# Reworking a nanobody against a DksA C4-type domain, replacement by replacement

## The starting design and how it sits

The target is a DksA C4-type domain-containing protein from Chloroflexota, and the binder is a nanobody. Residues are numbered sequentially along each chain, not by an antibody scheme.

Target sequence: MGRWLSAEQVRAVAAVMRLFVEDDLANGVSPTRGLWCDACERVRPAPGFIRYEQRQVCNACATEYEIQRARGLVRSIKEYLTAIRARRNAERP

Starting nanobody: QVQLVESGGGLVQPGGSLRLSCAASRSISRLKIIGWYRQAPGKERESVASHFLGILTFYADSVKGRFTISRDNAKNTVYLQMNSLKPEDTAVYYCTTGRSFLYRQSWGQGTQVTVSS

Structure prediction before any mutation:
């Protein structure tokens, strides 16, 4: 169940997501401020964090999510988080 | 903060059409992502269509070819044209945008679409 996206389409989505980083910096969010990312489960630089419902996700993970949603691989942030946690658990020693 | 208000839902027979509107309280040219989502009774909310800065549009496979997203920047409105409607399209439809962590995300009231003979 997925669809192919061209490299140009993937780059366009990533470019849109990068604008959130630039906006946060312009609004005074410090690049040294750390926030917990609910997706990668690490503290990440705050600029560009996205709030999806009650969850917060760093810009890198939010970008991956939006690409996967555009490909039709996940239909919601909840599905994305479930999938990435399952993958992480399968990879742990 | 931008508020998004959905409208245009209703009751329609299978094969019918509806056009949903998503009216923004501020310019939509600053909204980086606008998404249409739907939630049927007892189900999780799911993505239907995504609109990235008016440049790229993606659709769920279940609606591709039947639904079309468009925008009118002058009216600060995004539309979802729904054709060839099926009973499985019955749901409350929402539009929303991706938001910086600085802002609390909230869903609007949505607009009910019911496809029934």
């Amino acid at each position: 169940m997925g669809r192919w996206l061209s490299a140009e389409q993937v780059r366009a989505v990533a470019a849109v997501m990068r604008l959130f980083v630039e906006d946060d910096l312009a609004n005074g969010v410090s690049p040294t401020r750390g926030l917990w990312c609910d997706a990668c489960e690490r503290v990440r630089p705050a600029p560009g964090f996205i709030r999806y419902e009650q969850r917060q996700v760093c810009n890198a993970c939010a970008t991956e999510y939006e690409i996967q949603r555009a490909r039709g691989l996940v239909r919601s942030i909840k599905e994305y988080l479930t999938a990435i946690r399952a993958r992480r658990n399968a990879e742990r020693p | 903060q931008v508020q998004l208000v959905e409208s245009g839902g209703g009751l329609v027979q299978p094969g019918g059409s509806l056009r949903l509107s998503c009216a923004a309280s501020r310019s939509i040219s600053r909204l980086k992502i606008i998404g249409w989502y739907r939630q049927a009774p007892g189900k999780e909310r799911e993505s239907v269509a995504s609109h990235f800065l008016g440049i790229l549009t993606f659709y769920a496979d279940s609606v591709k070819g039947r639904f079309t997203i468009s925008r009118d920047n002058a009216k600060n409105t995004v539309y979802l044209q729904m054709n060839s409607l099926k009973p499985e399209d019955t749901a409350v439809y929402y539009c929303t945008t991706g938001r910086s962590f600085l802002y609390r995300q909230s869903w609007g009231q949505g607009t009910q679409v019911t496809v029934s003979s």

Everything here is computed, not measured: a structure prediction model supplies the poses, and its view of the interface, not an assay, settles each comparison.

In the starting pose, CDR1 and CDR2 lie against the target's helices. Binder Lys32 packs on target Leu19 and Phe20 and forms a salt bridge with Asp23, while binder Ile33 packs on Phe20 and Glu66. In CDR2, binder Phe52 sits against Val13, Val16 and Glu66, Ser50 hydrogen-bonds to Arg69, and Phe58 packs on Leu5, Val13 and Ala70.

CDR3 reaches a different surface. Binder Phe101 fills a patch made by target Val29, Arg33, Leu35, Ala46 and Phe49, and nearby backbone hydrogen bonds tie the loop to Phe49 and Arg51. At the framework edge, binder Glu44 and Glu46 form salt bridges with Lys78 and Arg75.

Each round makes its replacements in the reference, meaning the best design so far.

## I33V and F101Y

What I33V with F101Y produces, where the target is concerned, is predicted to be far weaker binding. The reference stays as it is. Ile33 in CDR1 packs on target Phe20 and Glu66, and Phe101 in CDR3 fills its largely apolar patch. The variant's pose is too uncertain to say what Val33 and Tyr101 touch. One plausible factor is that tyrosine brings a polar hydroxyl to a greasy site, but the two replacements are not separated.

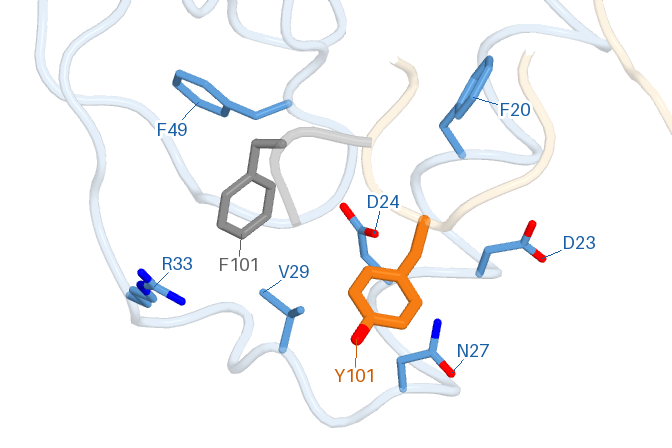
Close-up of F101Y laid onto the earlier design's pose, with the old side chain gray, the new one orange and target residues including Val29, Arg33 and Phe49 blue. Only one of the repeated predictions is pictured each time, with dashes for its possible hydrogen bonds; the discussion ignores those that don't recur across predictions.

## F52V and F101M

Against the reference, F52V with F101M likely loses on binding, by a wide predicted margin, and is not kept. Phe52 in CDR2 packs on target Val13, Val16 and Glu66; Phe101 holds the CDR3 patch. No new contacts can be read reliably. Both replacements remove an aromatic ring, so lost packing surface is a reasonable inference, though the round cannot say which loss matters more.

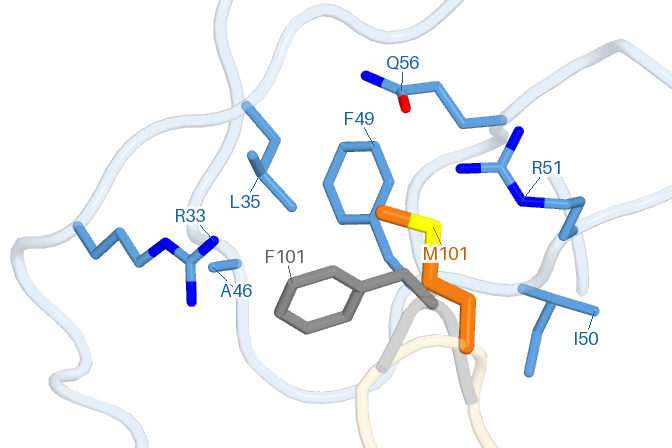
Close-up of F101M with target residues including Arg33, Leu35, Ala46 and Phe49.

## R99V and R104N

Under the R99V and R104N variant, interaction with the target is predicted to be essentially unaffected, and the reference stands. Both positions are in CDR3. Arg99 pairs with target Arg51 backbone to backbone, and Val99 does the same. Arg104 only grazes Arg51, as does Asn104. Neither arginine side chain appears to do much here, which probably explains the tie.

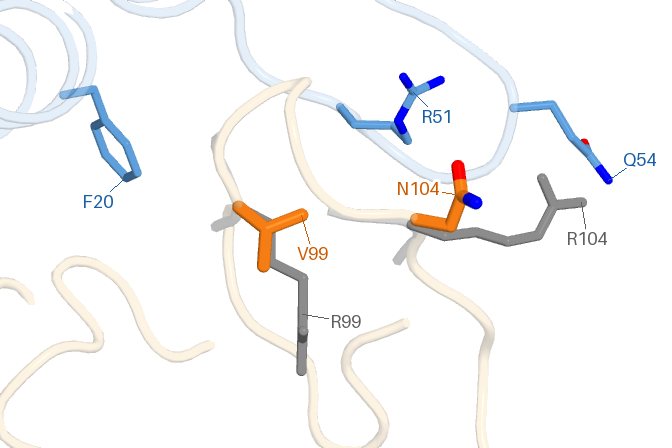
Close-up of R99V and R104N with target Phe20, Arg51 and Gln54.

## F101W and Q105R

Model output for F101W with Q105R: impaired binding to the target. The reference is unchanged. Trp101 still packs on target Arg33, Leu35 and Phe49, keeps the backbone bonds to Phe49 and Arg51, and adds a side-chain hydrogen bond to the backbone of Ala46. It loses its packing on Val29 and Ala46, however. At the other CDR3 position, Gln105 gives up a hydrogen bond to the backbone of Glu53, and Arg105 merely skims Arg51 and Glu53. Tryptophan's extra bulk may suit the patch less well, but the lost glutamine bond could contribute too.

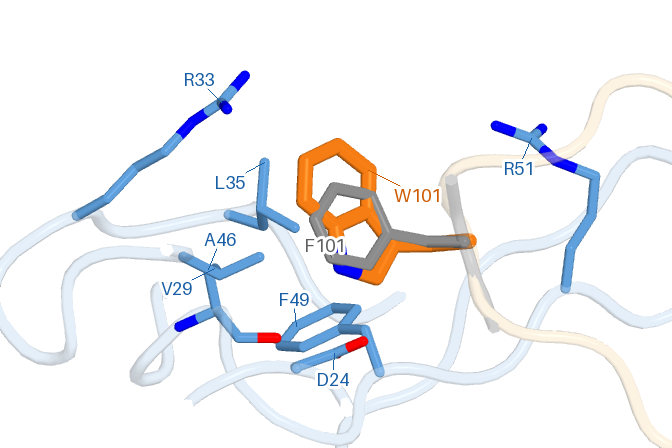
Close-up of F101W with target residues including Val29, Arg33, Leu35, Ala46 and Phe49.

## S50L and F52L

With S50L and F52L introduced, the predicted affinity of the binder for the target falls sharply, so neither is carried forward. Ser50 hydrogen-bonds to target Arg69, and its CDR2 neighbour Phe52 packs on Val13, Val16 and Glu66. The new pose is not dependable enough to trace either leucine. Leucine cannot make serine's side-chain hydrogen bond, a likely cost beside Arg69, but the loss of the phenylalanine ring is an equally open explanation.

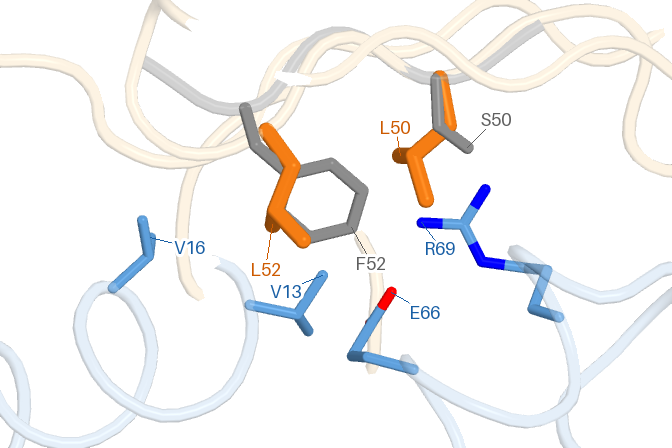
Close-up of F52L and S50L laid onto the earlier design's pose, with target Val13, Val16, Glu66 and Arg69.

## I33V and Y59R

What I33V with Y59R produces, where the target is concerned, is again predicted to be far weaker binding; the reference holds. Ile33 packs on target Phe20 and Glu66, while Tyr59, at the end of CDR2, reaches Arg3 through a backbone hydrogen bond. The model does not settle on a trustworthy pose. Arg59 would place positive charge near Arg3, so repulsion is a fair suspicion, with the smaller Val33 a possible second cause.

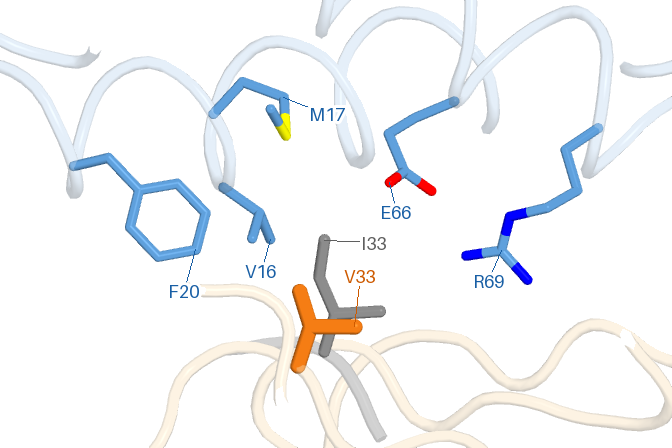
Close-up of I33V with target residues including Val16, Met17, Phe20 and Glu66.

## S50E and R99W

Against the reference, S50E with R99W likely loses on binding, and the predicted loss is large. Nothing is kept. Ser50 hydrogen-bonds to target Arg69, and Arg99 pairs with Arg51 through backbone atoms. Glutamate might be expected to suit Arg69's positive charge, so the starting contacts do not explain this result. With no dependable pose for the variant, neither replacement can be blamed.

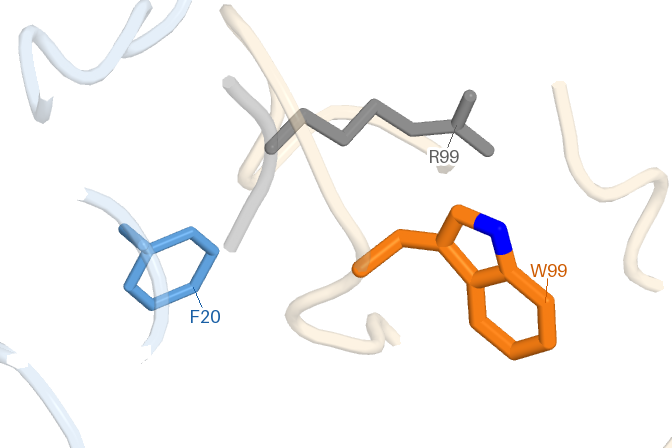
Close-up of R99W laid onto the earlier design's pose, with target Phe20.

## R99I and R104H

Under the R99I and R104H variant, interaction with the target is predicted to be disfavoured, and the reference remains. Ile99 loses the backbone pairing with target Arg51 and only brushes Phe20 and Asp23, whereas His104 now packs on Arg51. Elsewhere, binder Arg45 gains a salt bridge with Glu53, and Phe101 shifts towards Asp24. Against that, Phe101 loses its backbone pairing with Phe49, and Ser100 its hydrogen bond to Asp24. These lost CDR3 hydrogen bonds plausibly outweigh the gains.

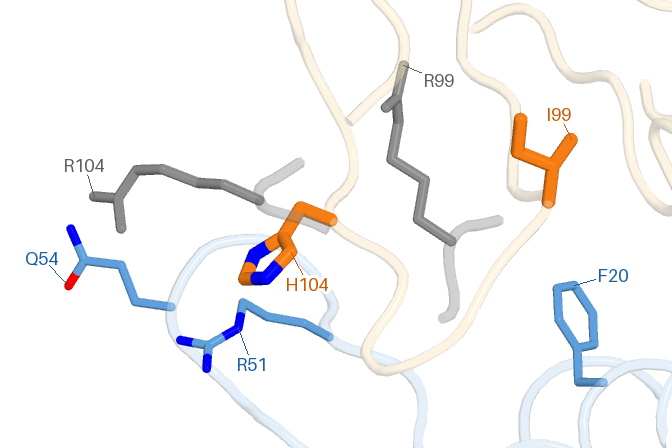
Close-up of R104H and R99I with target Phe20, Arg51 and Gln54.

## G98I and Y103K

Model output for G98I with Y103K: improved binding to the target. Both replacements are carried forward in a new reference. In CDR3, Gly98 barely meets target Phe20, while Ile98 packs on Phe20, Ile50 and Tyr52. Tyr103 has a backbone hydrogen bond to Arg51; Lys103 keeps a backbone link there, packs on Phe20 and Ile50, and forms a salt bridge with Asp24.

There are costs: Arg99 loses its pairing with Arg51, Ser100 its bond to Asp24, and Phe101 its packing on Val29. The likely reason for the gain is added apolar contact plus a matched charge, but the pair is tested only together.

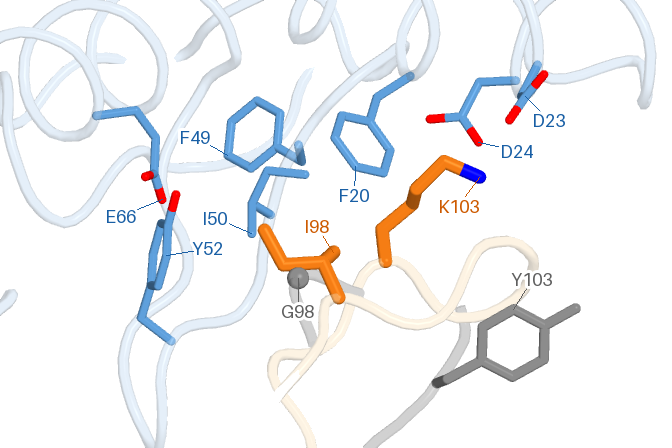
Close-up of Y103K and G98I, with the old binder laid onto the new pose and target residues including Phe20, Asp24, Ile50 and Tyr52.

## K32Q and I55W

With K32Q and I55W introduced, the predicted affinity of the binder for the target falls, and the reference is retained. In CDR1, Gln32 still packs on target Phe20 but loses Leu19 and the salt bridge with Asp23. In CDR2, Ile55 only grazes Ala12 and Val16, while Trp55 packs on Ala12. Lys103 picks up a salt bridge with Asp23. An uncharged glutamine cannot replace lysine's charge, which may explain the decline, though Trp55 is not cleared.

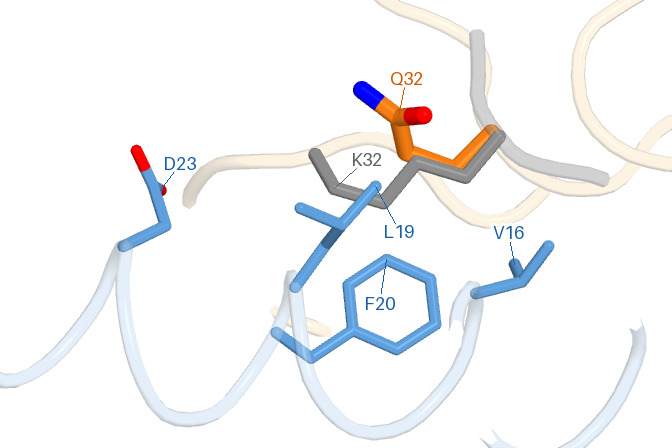
Close-up of K32Q with target Val16, Leu19, Phe20 and Asp23.

## F52K and I55D

What F52K with I55D produces, where the target is concerned, is predicted to be far weaker binding. Neither is kept. Lys52 retains the packing on target Val13, Val16 and Glu66 and even gains a salt bridge with Glu66, but it also puts positive charge close to Arg69. Asp55 has no lasting contact. Ser50 loses its hydrogen bond to Arg69, and Tyr37 its bond to Tyr65. Repulsion between Lys52 and Arg69 may help explain why the new salt bridge does not rescue the design.

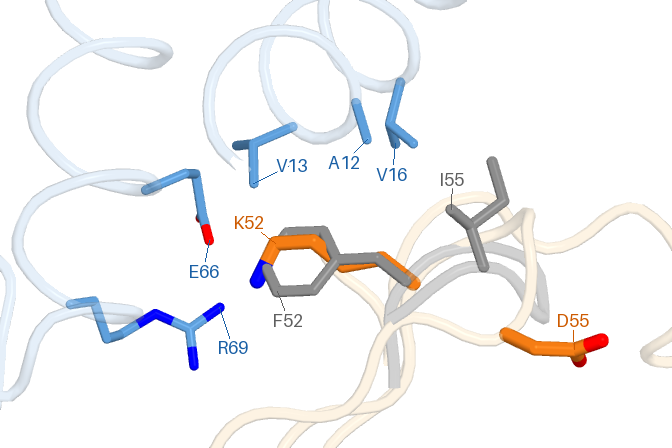
Close-up of F52K and I55D with target residues including Ala12, Val13, Val16, Glu66 and Arg69.

## F52Y and G54D

Against the reference, F52Y with G54D likely wins on binding, according to the predictions, and both become part of the new reference. Tyr52 keeps its packing on target Val13 and Glu66, exchanges Val16 for Ala70, and adds side-chain hydrogen bonds to Glu66, including its backbone, and to Arg69. Position 54, also in CDR2, has no steady target contact as either glycine or aspartate. The probable benefit is an aromatic ring that also carries a polar group, though G54D is never tested alone.

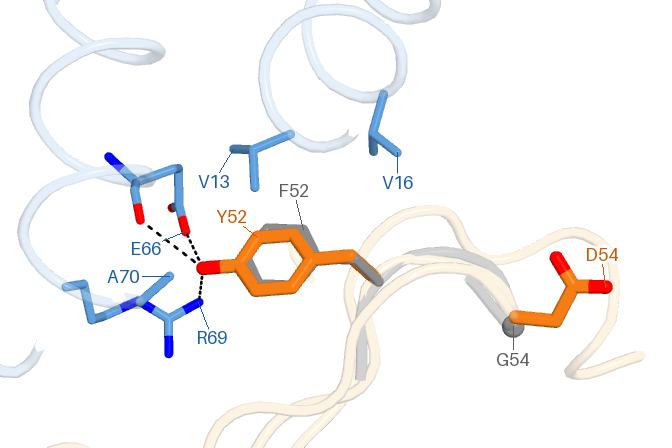
Close-up of F52Y and G54D with target residues including Val13, Val16, Glu66, Arg69 and Ala70.

## I55L and L102T

Under the I55L and L102T variant, interaction with the target is predicted to be favoured, and both replacements enter the reference. The local changes are small: Leu55 packs on target Ala12 just as Ile55 does, and Thr102 in CDR3 lightly touches Asp24 and Val29, where Leu102 has no steady contact. Larger changes appear elsewhere. Arg45 forms a salt bridge with Glu53, Trp107 hydrogen-bonds to Glu53, and Lys103 gains a backbone hydrogen bond to Arg51. These may account for the gain, but the contacts do not show which replacement prompts them.

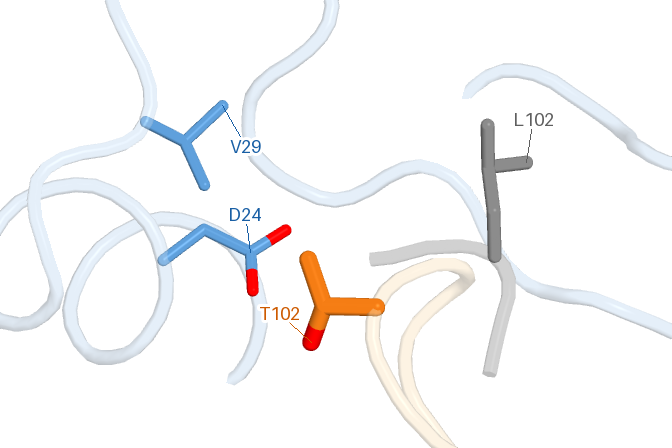
Close-up of L102T, with the old binder laid onto the new pose and target Asp24 and Val29.

## K32L and Y59F

Model output for K32L with Y59F: severely impaired binding to the target. The reference stays. Leu32 still packs on target Phe20 but loses Leu19 and the salt bridge with Asp23. Phe59 gains a backbone hydrogen bond to Arg3, which Tyr59 only grazes. Arg45 also loses its salt bridge with Glu53. Leucine has no charge to offer Asp23, a likely contributor, although the two replacements arrive together.

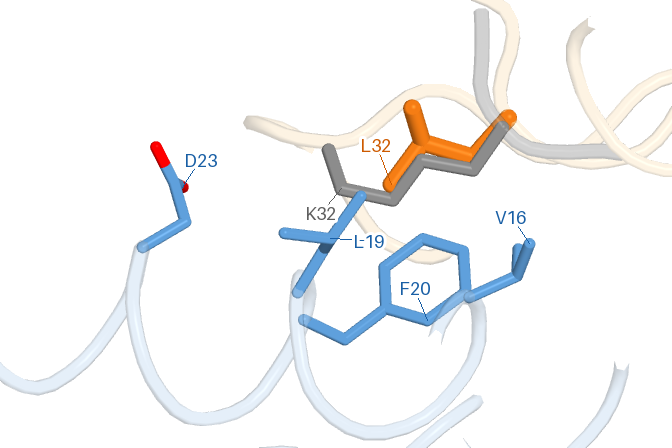
Close-up of K32L with target Val16, Leu19, Phe20 and Asp23.

## F58M and Y59A

With F58M and Y59A introduced, the predicted affinity of the binder for the target holds about steady, so the reference is not replaced. Met58 packs on target Arg69 and Ala70 just as Phe58 does. Ala59 gives up only Tyr59's slight touch on Arg3. The salt bridge between Arg45 and Glu53 disappears, as does Ser47's hydrogen bond to the backbone of Arg75, without a clear predicted penalty. Methionine's apolar bulk seems enough at position 58.

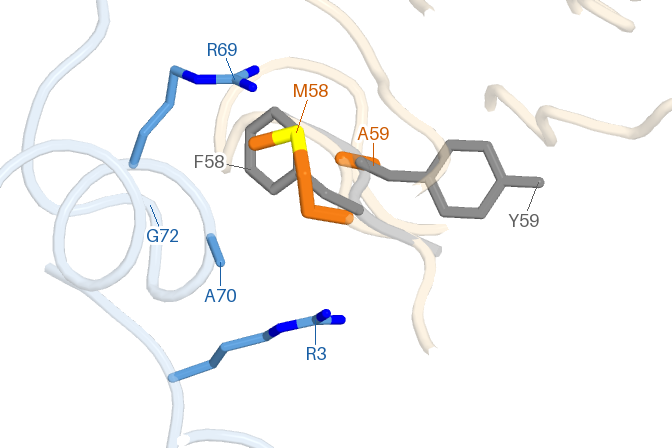
Close-up of F58M and Y59A with target Arg3, Arg69, Ala70 and Gly72.

## Y52H and I98L

What Y52H with I98L produces, where the target is concerned, is predicted to be far weaker binding, and the reference stands. His52 packs only on target Val13, losing Glu66, Ala70 and the hydrogen bonds to Glu66 and Arg69. Leu98 keeps Phe20 and Tyr52 and adds Met17 and Ile50. The contact losses therefore sit mostly at position 52, making it the likelier source of the drop, though not a proven one.

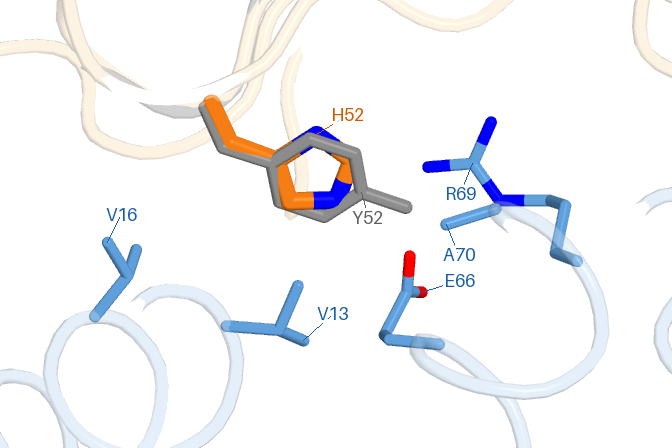
Close-up of Y52H with target residues including Val13, Val16, Glu66, Arg69 and Ala70.

## F58V and R99M

Against the reference, F58V with R99M likely ties on binding in the predictions, and neither is adopted. Val58 keeps target Ala70 but loses Arg69. Met99 preserves the backbone pairing with Arg51. Trp107 loses its contacts with Glu53, yet the overall prediction barely moves. A smaller apolar side chain appears tolerable at position 58, and arginine's charge appears dispensable at position 99.

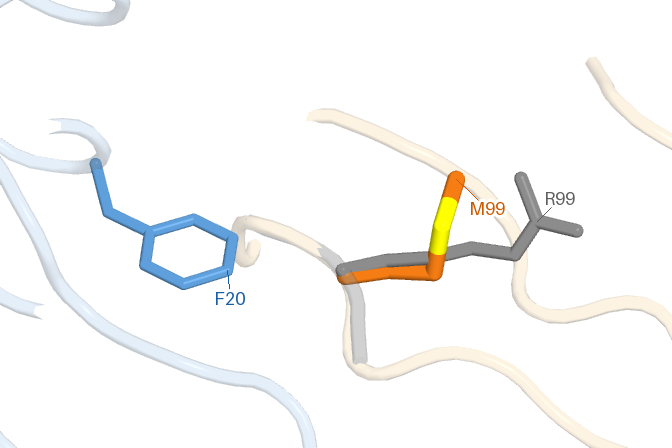
Close-up of R99M with target Phe20.

## The final design

The best design carries G98I, Y103K, F52Y, G54D, I55L and L102T, and is predicted to bind far better than the start.

Final nanobody: QVQLVESGGGLVQPGGSLRLSCAASRSISRLKIIGWYRQAPGKERESVASHYLDLLTFYADSVKGRFTISRDNAKNTVYLQMNSLKPEDTAVYYCTTIRSFTKRQSWGQGTQVTVSS

Its modelled interface is confident. Tyr52 bonds to target Glu66 and Arg69, Lys32 pairs with Asp23, Ile98 packs on Phe20 and Tyr52, and Phe101 fills its original patch, Val29 included. Lys103 now shows only a backbone hydrogen bond to Arg51, so its earlier salt bridge with Asp24 should not be treated as a fixed feature.

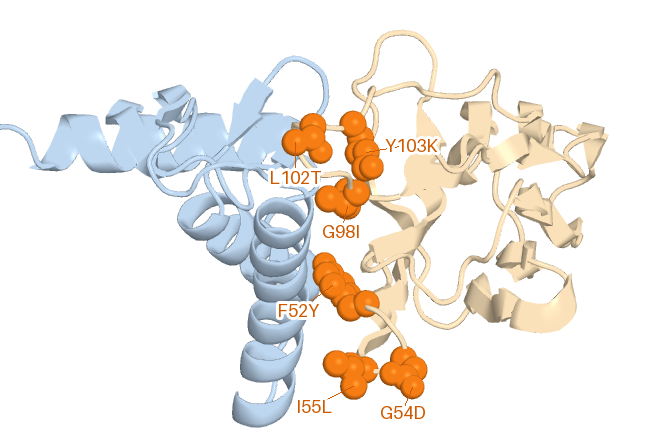
The whole final complex, with the target pale blue, the binder pale orange and the side chains that differ from the start shown as orange spheres.

## What this target wants from a binder

The predictions favor an aromatic side chain with a polar group at binder position 52, where tyrosine can pack on Val13 and bond to Glu66 and Arg69. Valine, leucine, lysine and histidine all appear in variants that lose heavily, always alongside another replacement.

At position 101, they favor phenylalanine for the patch around Val29, Arg33, Leu35, Ala46 and Phe49. Tyrosine, methionine and tryptophan each appear in losing pairs. At position 32, a positive charge facing Asp23 looks valuable, since the variants with glutamine and leucine both lose. Position 98 seems to suit a branched apolar side chain against Phe20; leucine's contacts also look reasonable, so its losing pair does not rule it out.

Keeping Ile33 and Ser50 is the cautious choice, because every variant that changes either one loses heavily, but no round isolates them. At position 55, leucine is compatible with a gain, while aspartate and tryptophan appear only in losing pairs.

Other positions look more forgiving. Position 58 accepts methionine or valine, and position 59 accepts alanine alongside methionine at 58. Position 99 accepts valine or methionine when the backbone pairing with Arg51 persists, but isoleucine and tryptophan come with losses.

The broader lesson is to weigh contacts, not count them. The predictions tolerate losing some edge contacts to Glu53, while a new salt bridge at position 52 fails to offset its surroundings. What to avoid, on this evidence, is positive charge near Arg69, loss of charge opposite Asp23, and reshaping the ring that fills the CDR3 patch.